The starting design is a 120-residue nanobody against a Bacillales protein containing a regulator of ribonuclease activity B domain. All structures and binding effects described here are computed, not measured.

Target sequence: MNLFSRKFPNDEDGQVLKMLYKQGVDFKELQNVDFFVAVPDKNSGESLLITLKNKDFNCELVQDDETKEWTCYCFVRMLLNHQDIIDVQKQLDELSKPYGGYSDGWGVMVD

Starting design: QVQLVESGGGMVQPGGSLRLSCAASGFPFSLYWMSWVRRAPGKGPEWVSTISHNSRLRSYADSVKGRFTISRDNAKNTLYLQMNSLKPEDTALYYCATTNYMSPDNFDHWGQGTQVTVSS

The two are predicted to dock like this:
Amino acid sequence: MNLFSRKFPNDEDGQVLKMLYKQGVDFKELQNVDFFVAVPDKNSGESLLITLKNKDFNCELVQDDETKEWTCYCFVRMLLNHQDIIDVQKQLDELSKPYGGYSDGWGVMVD
Amino acid sequence: QVQLVESGGGMVQPGGSLRLSCAASGFPFSLYWMSWVRRAPGKGPEWVSTISHNSRLRSYADSVKGRFTISRDNAKNTLYLQMNSLKPEDTALYYCATTNYMSPDNFDHWGQGTQVTVSS
């Protein structure tokens, strides 16, 4: 497939992938993709971390110093495939719902 | 080639404010967590603040909490540091840096820095 002629889906995730492609990210190599999951408080986040660890996610619970909001910050080594990005976000969203959480975006950390 | 160019430094009186900017080029800025690091005269580098690629996670050294605000504009490939209530101990050369983690010791690239001098 010629990646230079590739069209991306028109949804929000597809727009992010298009931006990454234009910025030169290598879609043929595994990337360190991070996923954010918002949680309402520290205790909910700690409970979610146990669930995420049992599902083999590598996550940390962190707090924004400005808003004091809590986030589970998860790394996944994966190819930048549109459906796979959607699937991980959906899985994290579903796993977080019992704790009052929701999927809150994703990005790529190069290297 | 990765380039980071800091600007906005200067001389200010104690209690004053400055806004630093860091213009980034040569790499996918929107993928990177970014940090401000400073080096006071005769001292080693000191981590100041870190911001995630999507601005959802921000952290500060205890010495600057409540006075400094980190922000970024991914559309402009620019990182910012708003510095308020400046003190003589904030005098330093300020650098922006890329990081892959929240660790203050894990920086890959640095700019040349911009000087902040708080006269007393």
């Amino acid at each position: 497939m010629n990646l230079f002629s590739r069209k991306f889906p028109n949804d929000e995730d597809g727009q992010v992938l298009k931006m990454l492609y234009k910025q030169g990210v290598d879609f043929k190599e595994l990337q360190n993709v991070d996923f954010f999951v918002a949680v309402p408080d520290k205790n909910s986040g700690e409970s979610l971390l146990i669930t995420l660890k049992n599902k083999d996610f590598n996550c940390e619970l962190v707090q924004d110093d400005e808003t004091k909001e809590w986030t589970c910050y998860c790394f996944v080594r994966m190819l930048l495939n549109h459906q796979d990005i959607i699937d991980v976000q959906k899985q994290l969203d579903e796993l977080s719902k019992p704790y009052g959480g929701y999927s809150d975006g994703w990005g790529v950390m190069v290297d | 080639q990765v380039q980071l160019v800091e600007s906005g430094g200067g001389m200010v009186q104690p209690g004053g404010s400055l806004r630093l900017s860091c213009a980034a080029s040569g790499f996918p800025f929107s993928l990177y967590w970014m940090s401000w690091v400073r080096r006071a005269p005769g001292k080693g580098p000191e981590w100041v603040s870190t911001i995630s690629h999507n601005s959802r996670l921000r952290s500060y050294a205890d010495s600057v909490k409540g006075r400094f605000t980190i922000s970024r504009d991914n559309a402009k490939n620019t990182l910012y540091l708003q510095m308020n209530s400046l003190k003589p101990e904030d005098t330093a050369l300020y650098y922006c840096a890329t990081t892959n983690y929240m660790s203050p010791d894990n920086f890959d690239h640095w700019g040349q820095g911009t000087q902040v001098t708080v006269s007393s």

Residues are numbered sequentially along each chain, not by an antibody scheme. The nanobody lies across the target's strands and neighbouring loops. Its CDR1 loop sets Leu31 against the target's Leu20, Val25, Val108 and Val110. CDR2 gathers around the target's Phe36 and forms salt bridges to target Asp64 and Asp104, while in CDR3, Tyr101 rests on the target's Phe75. Each mutant is made from and compared with the current lead, initially this design.

## Mutant 1: Asp105 to Gly

The binder's Asp105, in CDR3, has no steady contact with the target. What happens when it becomes Gly?

Result: The mutant is a far poorer predicted binder, and the model cannot place it reliably. No lost contact explains this, though glycine may make the loop too flexible.

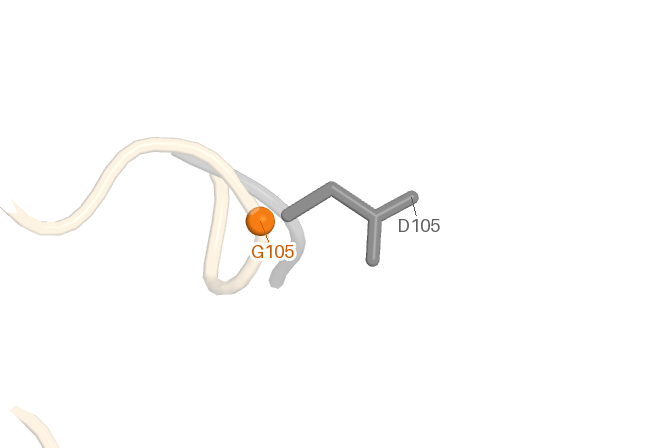
Asp105 to Gly is overlaid on the lead's pose, with the old side chain gray and the new residue orange; target residues, blue elsewhere, are too distant to appear. Only one of the repeated predictions is pictured each time, with dashes for its possible hydrogen bonds; the text goes by what most predictions agree on, which may be fewer bonds.

## Mutant 2: Arg56 to Tyr

In CDR2, Arg56 lies against the target's Phe36 and forms a salt bridge with target Asp104. How does Tyr fare in its place?

Result: This mutant is much less likely to bind, by the model, and its position is uncertain. A ring could meet Phe36, but tyrosine has no positive charge for Asp104, which probably matters.

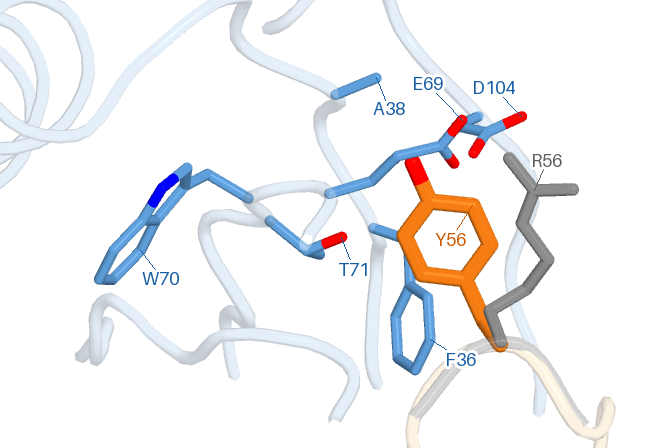
Arg56 to Tyr is overlaid on the lead's pose, near target Phe36 and Asp104.

## Mutant 3: Asn100 to Tyr

Asn100 of CDR3 only grazes the target's Met109, Val110 and Asp111. What does the larger Tyr do here?

Result: The mutant is inferior by the score. No dependable binding arrangement emerges, perhaps because the ring is too bulky beside this target loop.

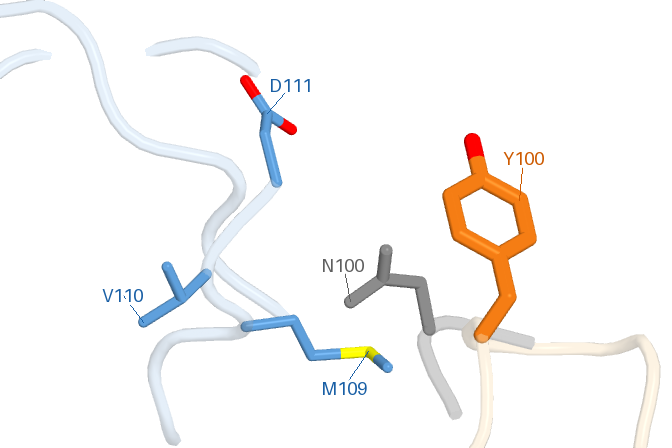
Asn100 to Tyr appears with target Met109, Val110 and Asp111.

## Mutant 4: Asn54 to Asp

The binder's Asn54, in CDR2, touches the target's Phe36. What follows from a mutation to Asp, similar in shape but charged?

Result: It gives a far poorer predicted binder with no settled placement. The negative charge may be unwelcome against the Phe36 ring and near the target's Asp104.

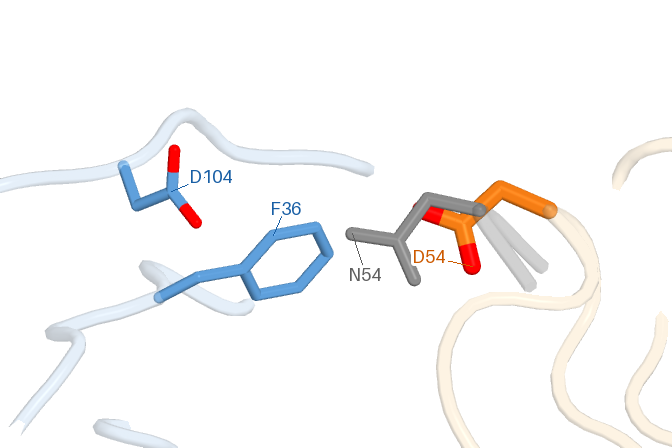
Asn54 to Asp is shown beside target Phe36 and Asp104.

## Mutant 5: Leu57 to Ser

Leu57 of CDR2 sits against Phe36 and Val62 on the target's strands. How does the small, polar Ser compare?

Result: By the model, the mutant is much less likely to bind. Its contacts cannot be assigned with confidence, but serine presumably leaves this hydrophobic patch poorly covered.

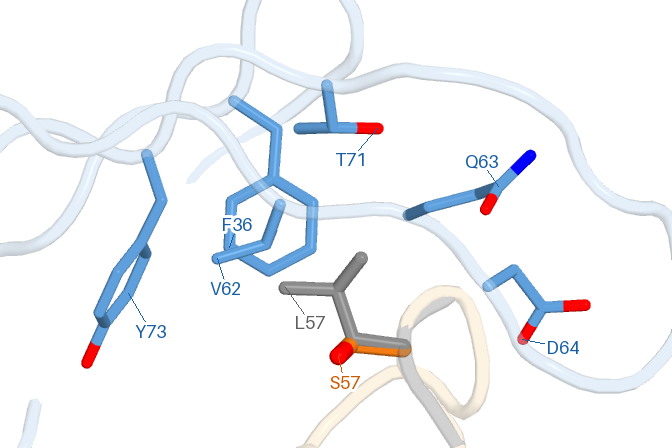
Leu57 to Ser is overlaid on the lead's pose, near target Phe36, Val62 and Tyr73.

## Mutant 6: Arg56 to Asn

The binder's Arg56 reaches both Phe36 and Asp104 on the target. What if it becomes the shorter, neutral Asn?

Result: The mutant is far inferior by the score and lacks a reliable pose. Since Tyr also fares badly, the position probably needs arginine's combination of reach and positive charge.

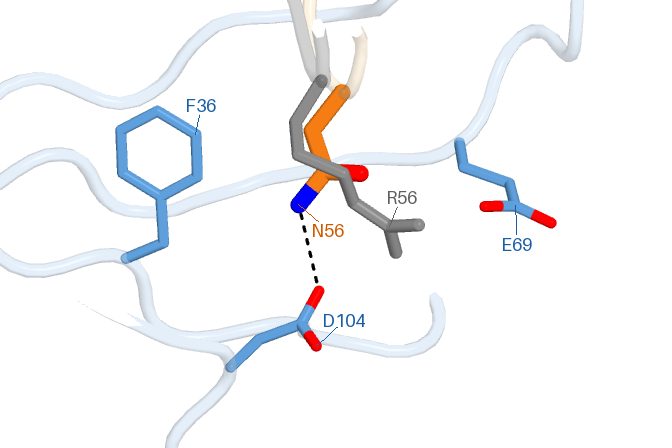
Arg56 to Asn appears with target Phe36, Glu69 and Asp104.

## Mutant 7: Met102 to Asp

Met102, in CDR3, makes no lasting contact with the target. Does Asp change anything?

Result: The mutant is a poorer predicted binder. Asp makes no lasting contact either, so the cause is unclear, although added negative charge may suit this acidic target badly.

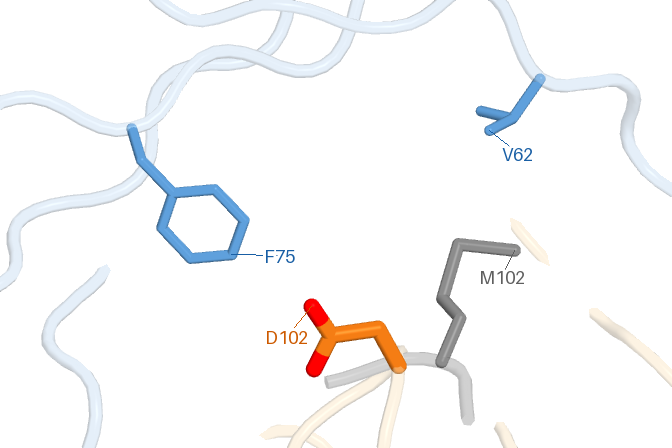
Met102 to Asp is shown with target Val62 and Phe75.

## Mutant 8: Arg58 to Phe

Arg58 of CDR2 forms a salt bridge with target Asp64, makes backbone hydrogen bonds to target Asp64 and Asp65, and leans on target Glu66. What is the effect of Phe?

Result: The mutant is much less likely to bind, by the model, which finds no clear placement for it. The likely cost is trading a charge pair for a nonpolar ring beside an acidic stretch.

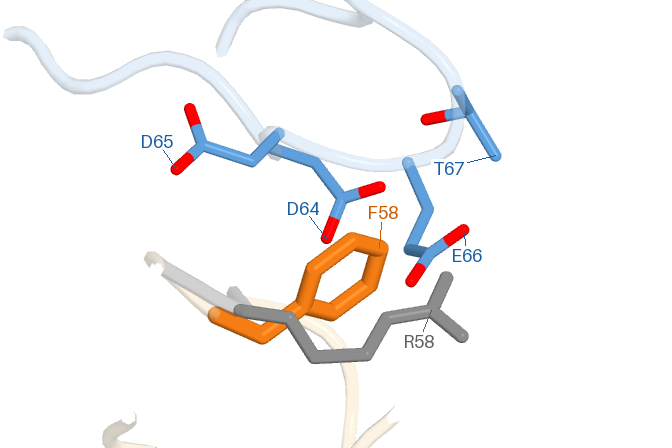
Arg58 to Phe is overlaid on the lead's pose, beside target Asp64, Asp65 and Glu66.

## Mutant 9: Ser52 to Tyr

Ser52, in CDR2, just brushes the target's Phe36. How does the design respond to Tyr?

Result: It becomes a far poorer predicted binder of uncertain orientation. A large ring may crowd the CDR2 residues around Phe36. The starting design remains the current lead.

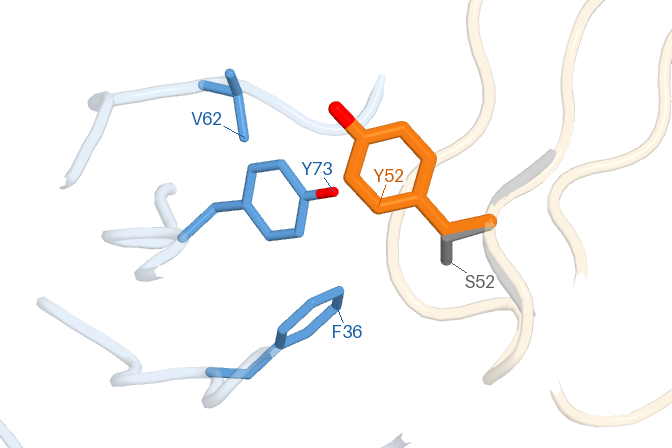
Ser52 to Tyr is overlaid on the lead's pose, near target Phe36, Val62 and Tyr73.

## Mutant 10: Pro28 to Ile

Pro28 of CDR1 rests against Gln23 in a target helix. What does Ile do in its place?

Result: The mutant is a better predicted binder and becomes the current lead, so Ile28 carries forward. It touches the same Gln23, leaving the gain unexplained by contacts. Releasing proline's backbone constraint may help CDR1 settle.

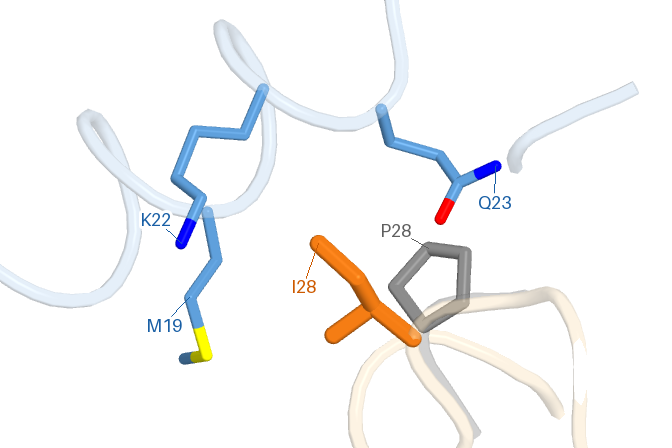
Pro28 to Ile appears with target Met19, Lys22 and Gln23, with the previous binder overlaid on the new pose.

## Mutant 11: Leu57 to Trp

In the current lead, Leu57 contacts the target's Phe36, Val62 and Tyr73. How does the much larger Trp fare?

Result: By the score it is far inferior, and its pose is unresolved. Tryptophan is hydrophobic, but probably too big for this space.

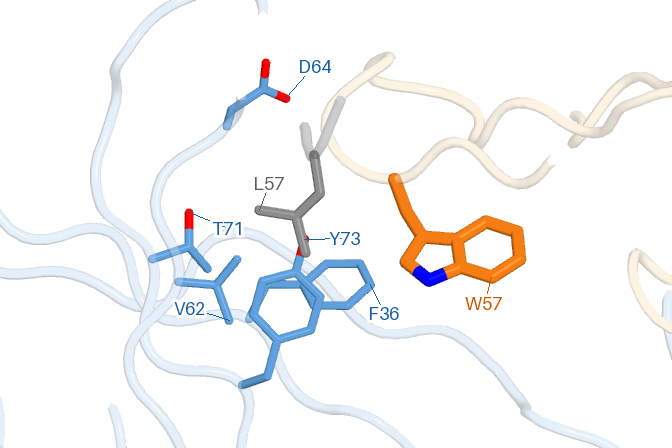
Leu57 to Trp is shown among target Phe36, Val62 and Tyr73.

## Mutant 12: Ser30 to Lys

Ser30 of CDR1 lightly touches the target's Met19 in the current lead. What happens with Lys?

Result: The mutant is much less likely to bind, by the model. Lys30 lies against Met19, but elsewhere a salt bridge between the binder's Lys65 and the target's Asp65 disappears. The longer side chain may shift how the whole nanobody sits.

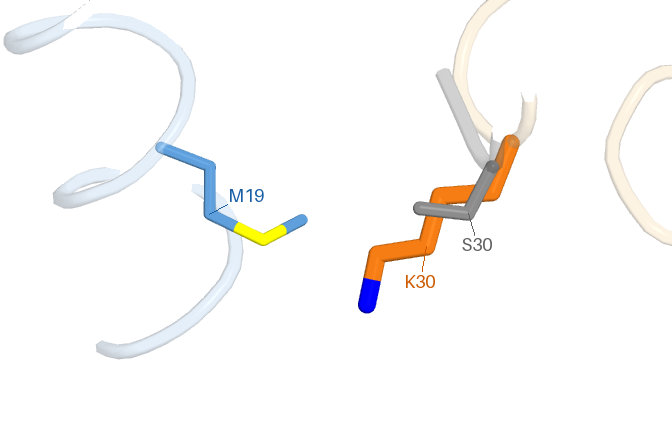
Ser30 to Lys appears beside target Met19.

## Mutant 13: Leu57 to Met

What if the binder's Leu57, against target Phe36, Val62 and Tyr73, becomes the similarly sized Met?

Result: This is a far poorer predicted binder, with no trustworthy placement. Size and hydrophobicity seem insufficient, and the patch may prefer a branched side chain to a flexible, linear one.

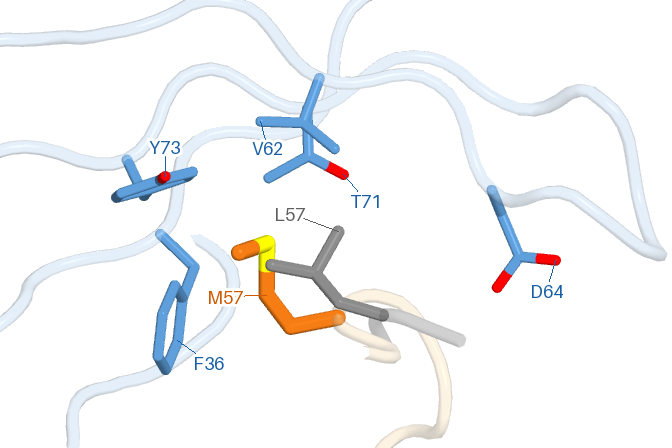
Leu57 to Met is shown with target Phe36, Val62 and Tyr73.

## Mutant 14: Pro104 to Lys

The binder's Pro104, in CDR3, has no consistent partner on the target. What is the effect of Lys?

Result: The mutant is far superior by the score and becomes the current lead, carrying Ile28 and Lys104. The lysine has no consistent partner in this mutant either, so direct contacts do not explain the gain. Removing proline may reshape CDR3, and positive charge may complement the acidic target.

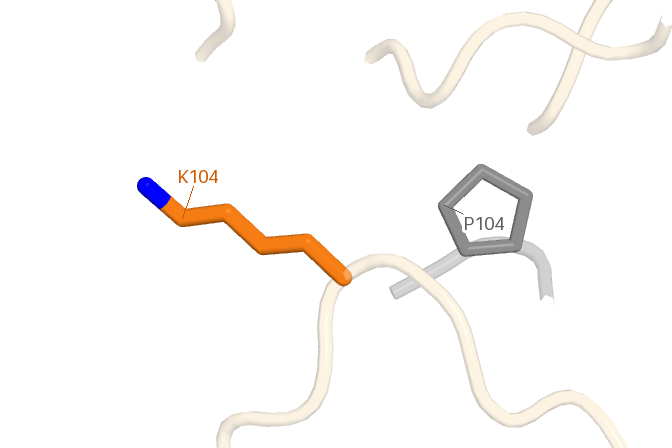
Pro104 to Lys is shown with the previous binder overlaid on the new pose and no target residue near enough to draw.

## Mutant 15: Met102 to Leu

The binder's Met102 now skims the target's Glu60. How does Leu compare?

Result: It makes a far poorer predicted binder. Yet Leu102 contacts target Glu60 and Val62, the binder's Trp33 gains a hydrogen bond to target Tyr73, and the binder's His53 meets target Phe36. These added contacts do not explain the drop. With Asp also unfavorable, CDR3 may depend on methionine's long, flexible shape.

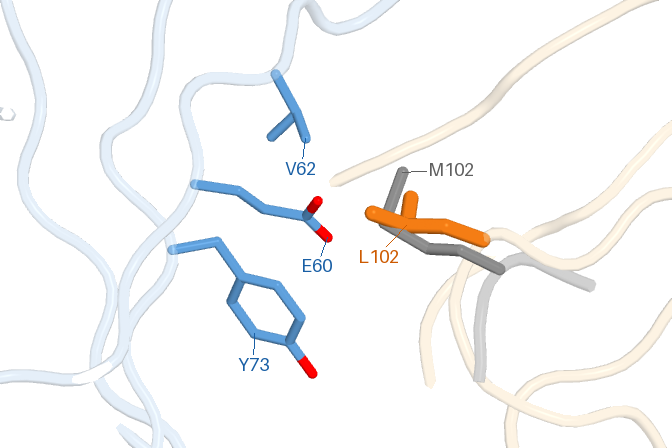
Met102 to Leu appears with target Glu60, Val62 and Tyr73.

## Mutant 16: Ser59 to Tyr

Ser59 of CDR2 makes only glancing contact with the target's Asp65. What does Tyr do here?

Result: By the model, this mutant is much less likely to bind, and it cannot be positioned reliably. The ring may disturb the binder's neighbouring Arg58 and Tyr60, which both hold the target's acidic loop.

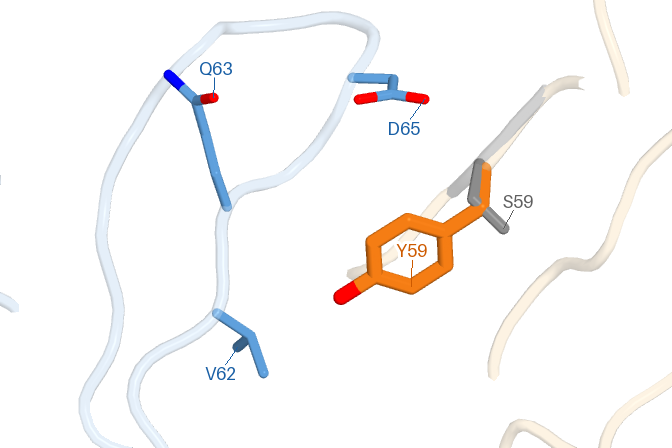
Ser59 to Tyr is overlaid on the lead's pose, near target Val62, Gln63 and Asp65.

## Mutant 17: Leu57 to Ile

The binder's Leu57 still meets target Phe36, Val62 and Tyr73. What happens with its isomer, Ile?

Result: The mutant is a better predicted binder and becomes the current lead. Ile57 keeps the same partners, while the binder's Trp33 gains a hydrogen bond to target Tyr73. In CDR3, Asn100 now rests against target Asp111, and Tyr101 forms a backbone hydrogen bond to it. Branching closer to the backbone may fit the patch more snugly and let the other loops settle.

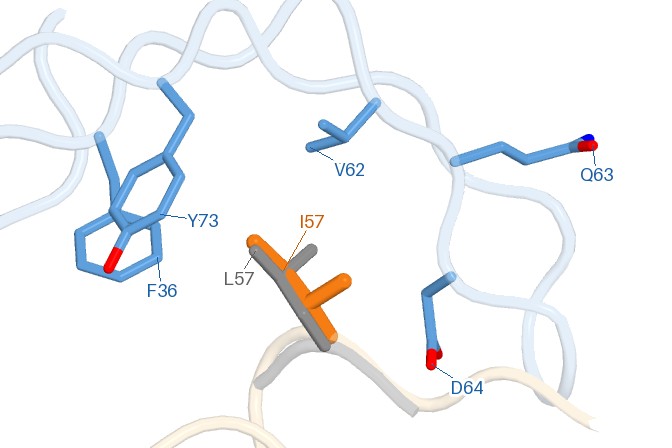
Leu57 to Ile is shown among target Phe36, Val62 and Tyr73.

## The final design

The best design overall combines Pro28 to Ile, Leu57 to Ile and Pro104 to Lys.

Final sequence: QVQLVESGGGMVQPGGSLRLSCAASGFIFSLYWMSWVRRAPGKGPEWVSTISHNSRIRSYADSVKGRFTISRDNAKNTLYLQMNSLKPEDTALYYCATTNYMSKDNFDHWGQGTQVTVSS

It is a far better predicted binder than the start, with a confidently modelled interface. CDR3 is now closely engaged: Tyr101, Met102 and Ser103 make backbone hydrogen bonds to the target's Asp111. The target's Glu60 takes a hydrogen bond from the binder's Tyr101 and forms a salt bridge with Lys104, a pairing not seen when that lysine first enters.

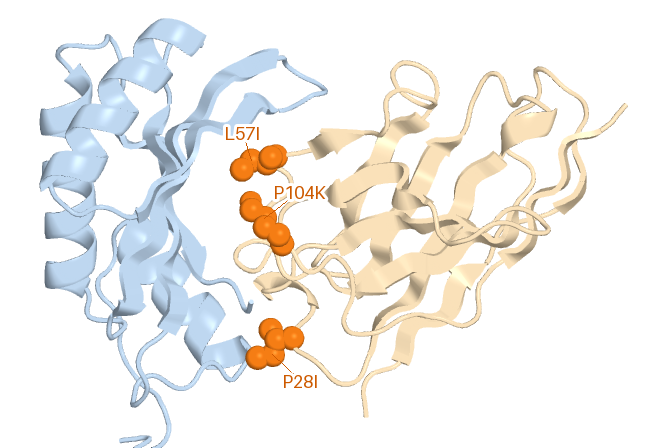
The final complex shows the target in pale blue and the binder in pale orange, with side chains that differ from the start as orange spheres.

## What this target wants

The predictions favor a closely fitted hydrophobic centre flanked by positive charge. Binder position 57 needs a branched aliphatic side chain for the target's Phe36, Val62 and Tyr73, with Ile ahead of Leu, and Ser, Met and Trp far behind. Arg is favored at binder positions 56 and 58, facing target Asp104 and Asp64. Ile at binder position 28 and especially Lys at 104 are preferred to proline.

The binder's Leu31, Trp33, His53, Tyr60 and Tyr101 also carry the modelled interface through packing and hydrogen bonds, though no mutant tests them.

On the binder, the predictions favor keeping Ser at 30, 52 and 59, Asn at 54 and 100, Met at 102 and Asp at 105. They argue against Lys at 30, bulky rings at 52, 59 or 100, negative charge at 54 or 102, Leu at 102 and Gly at 105.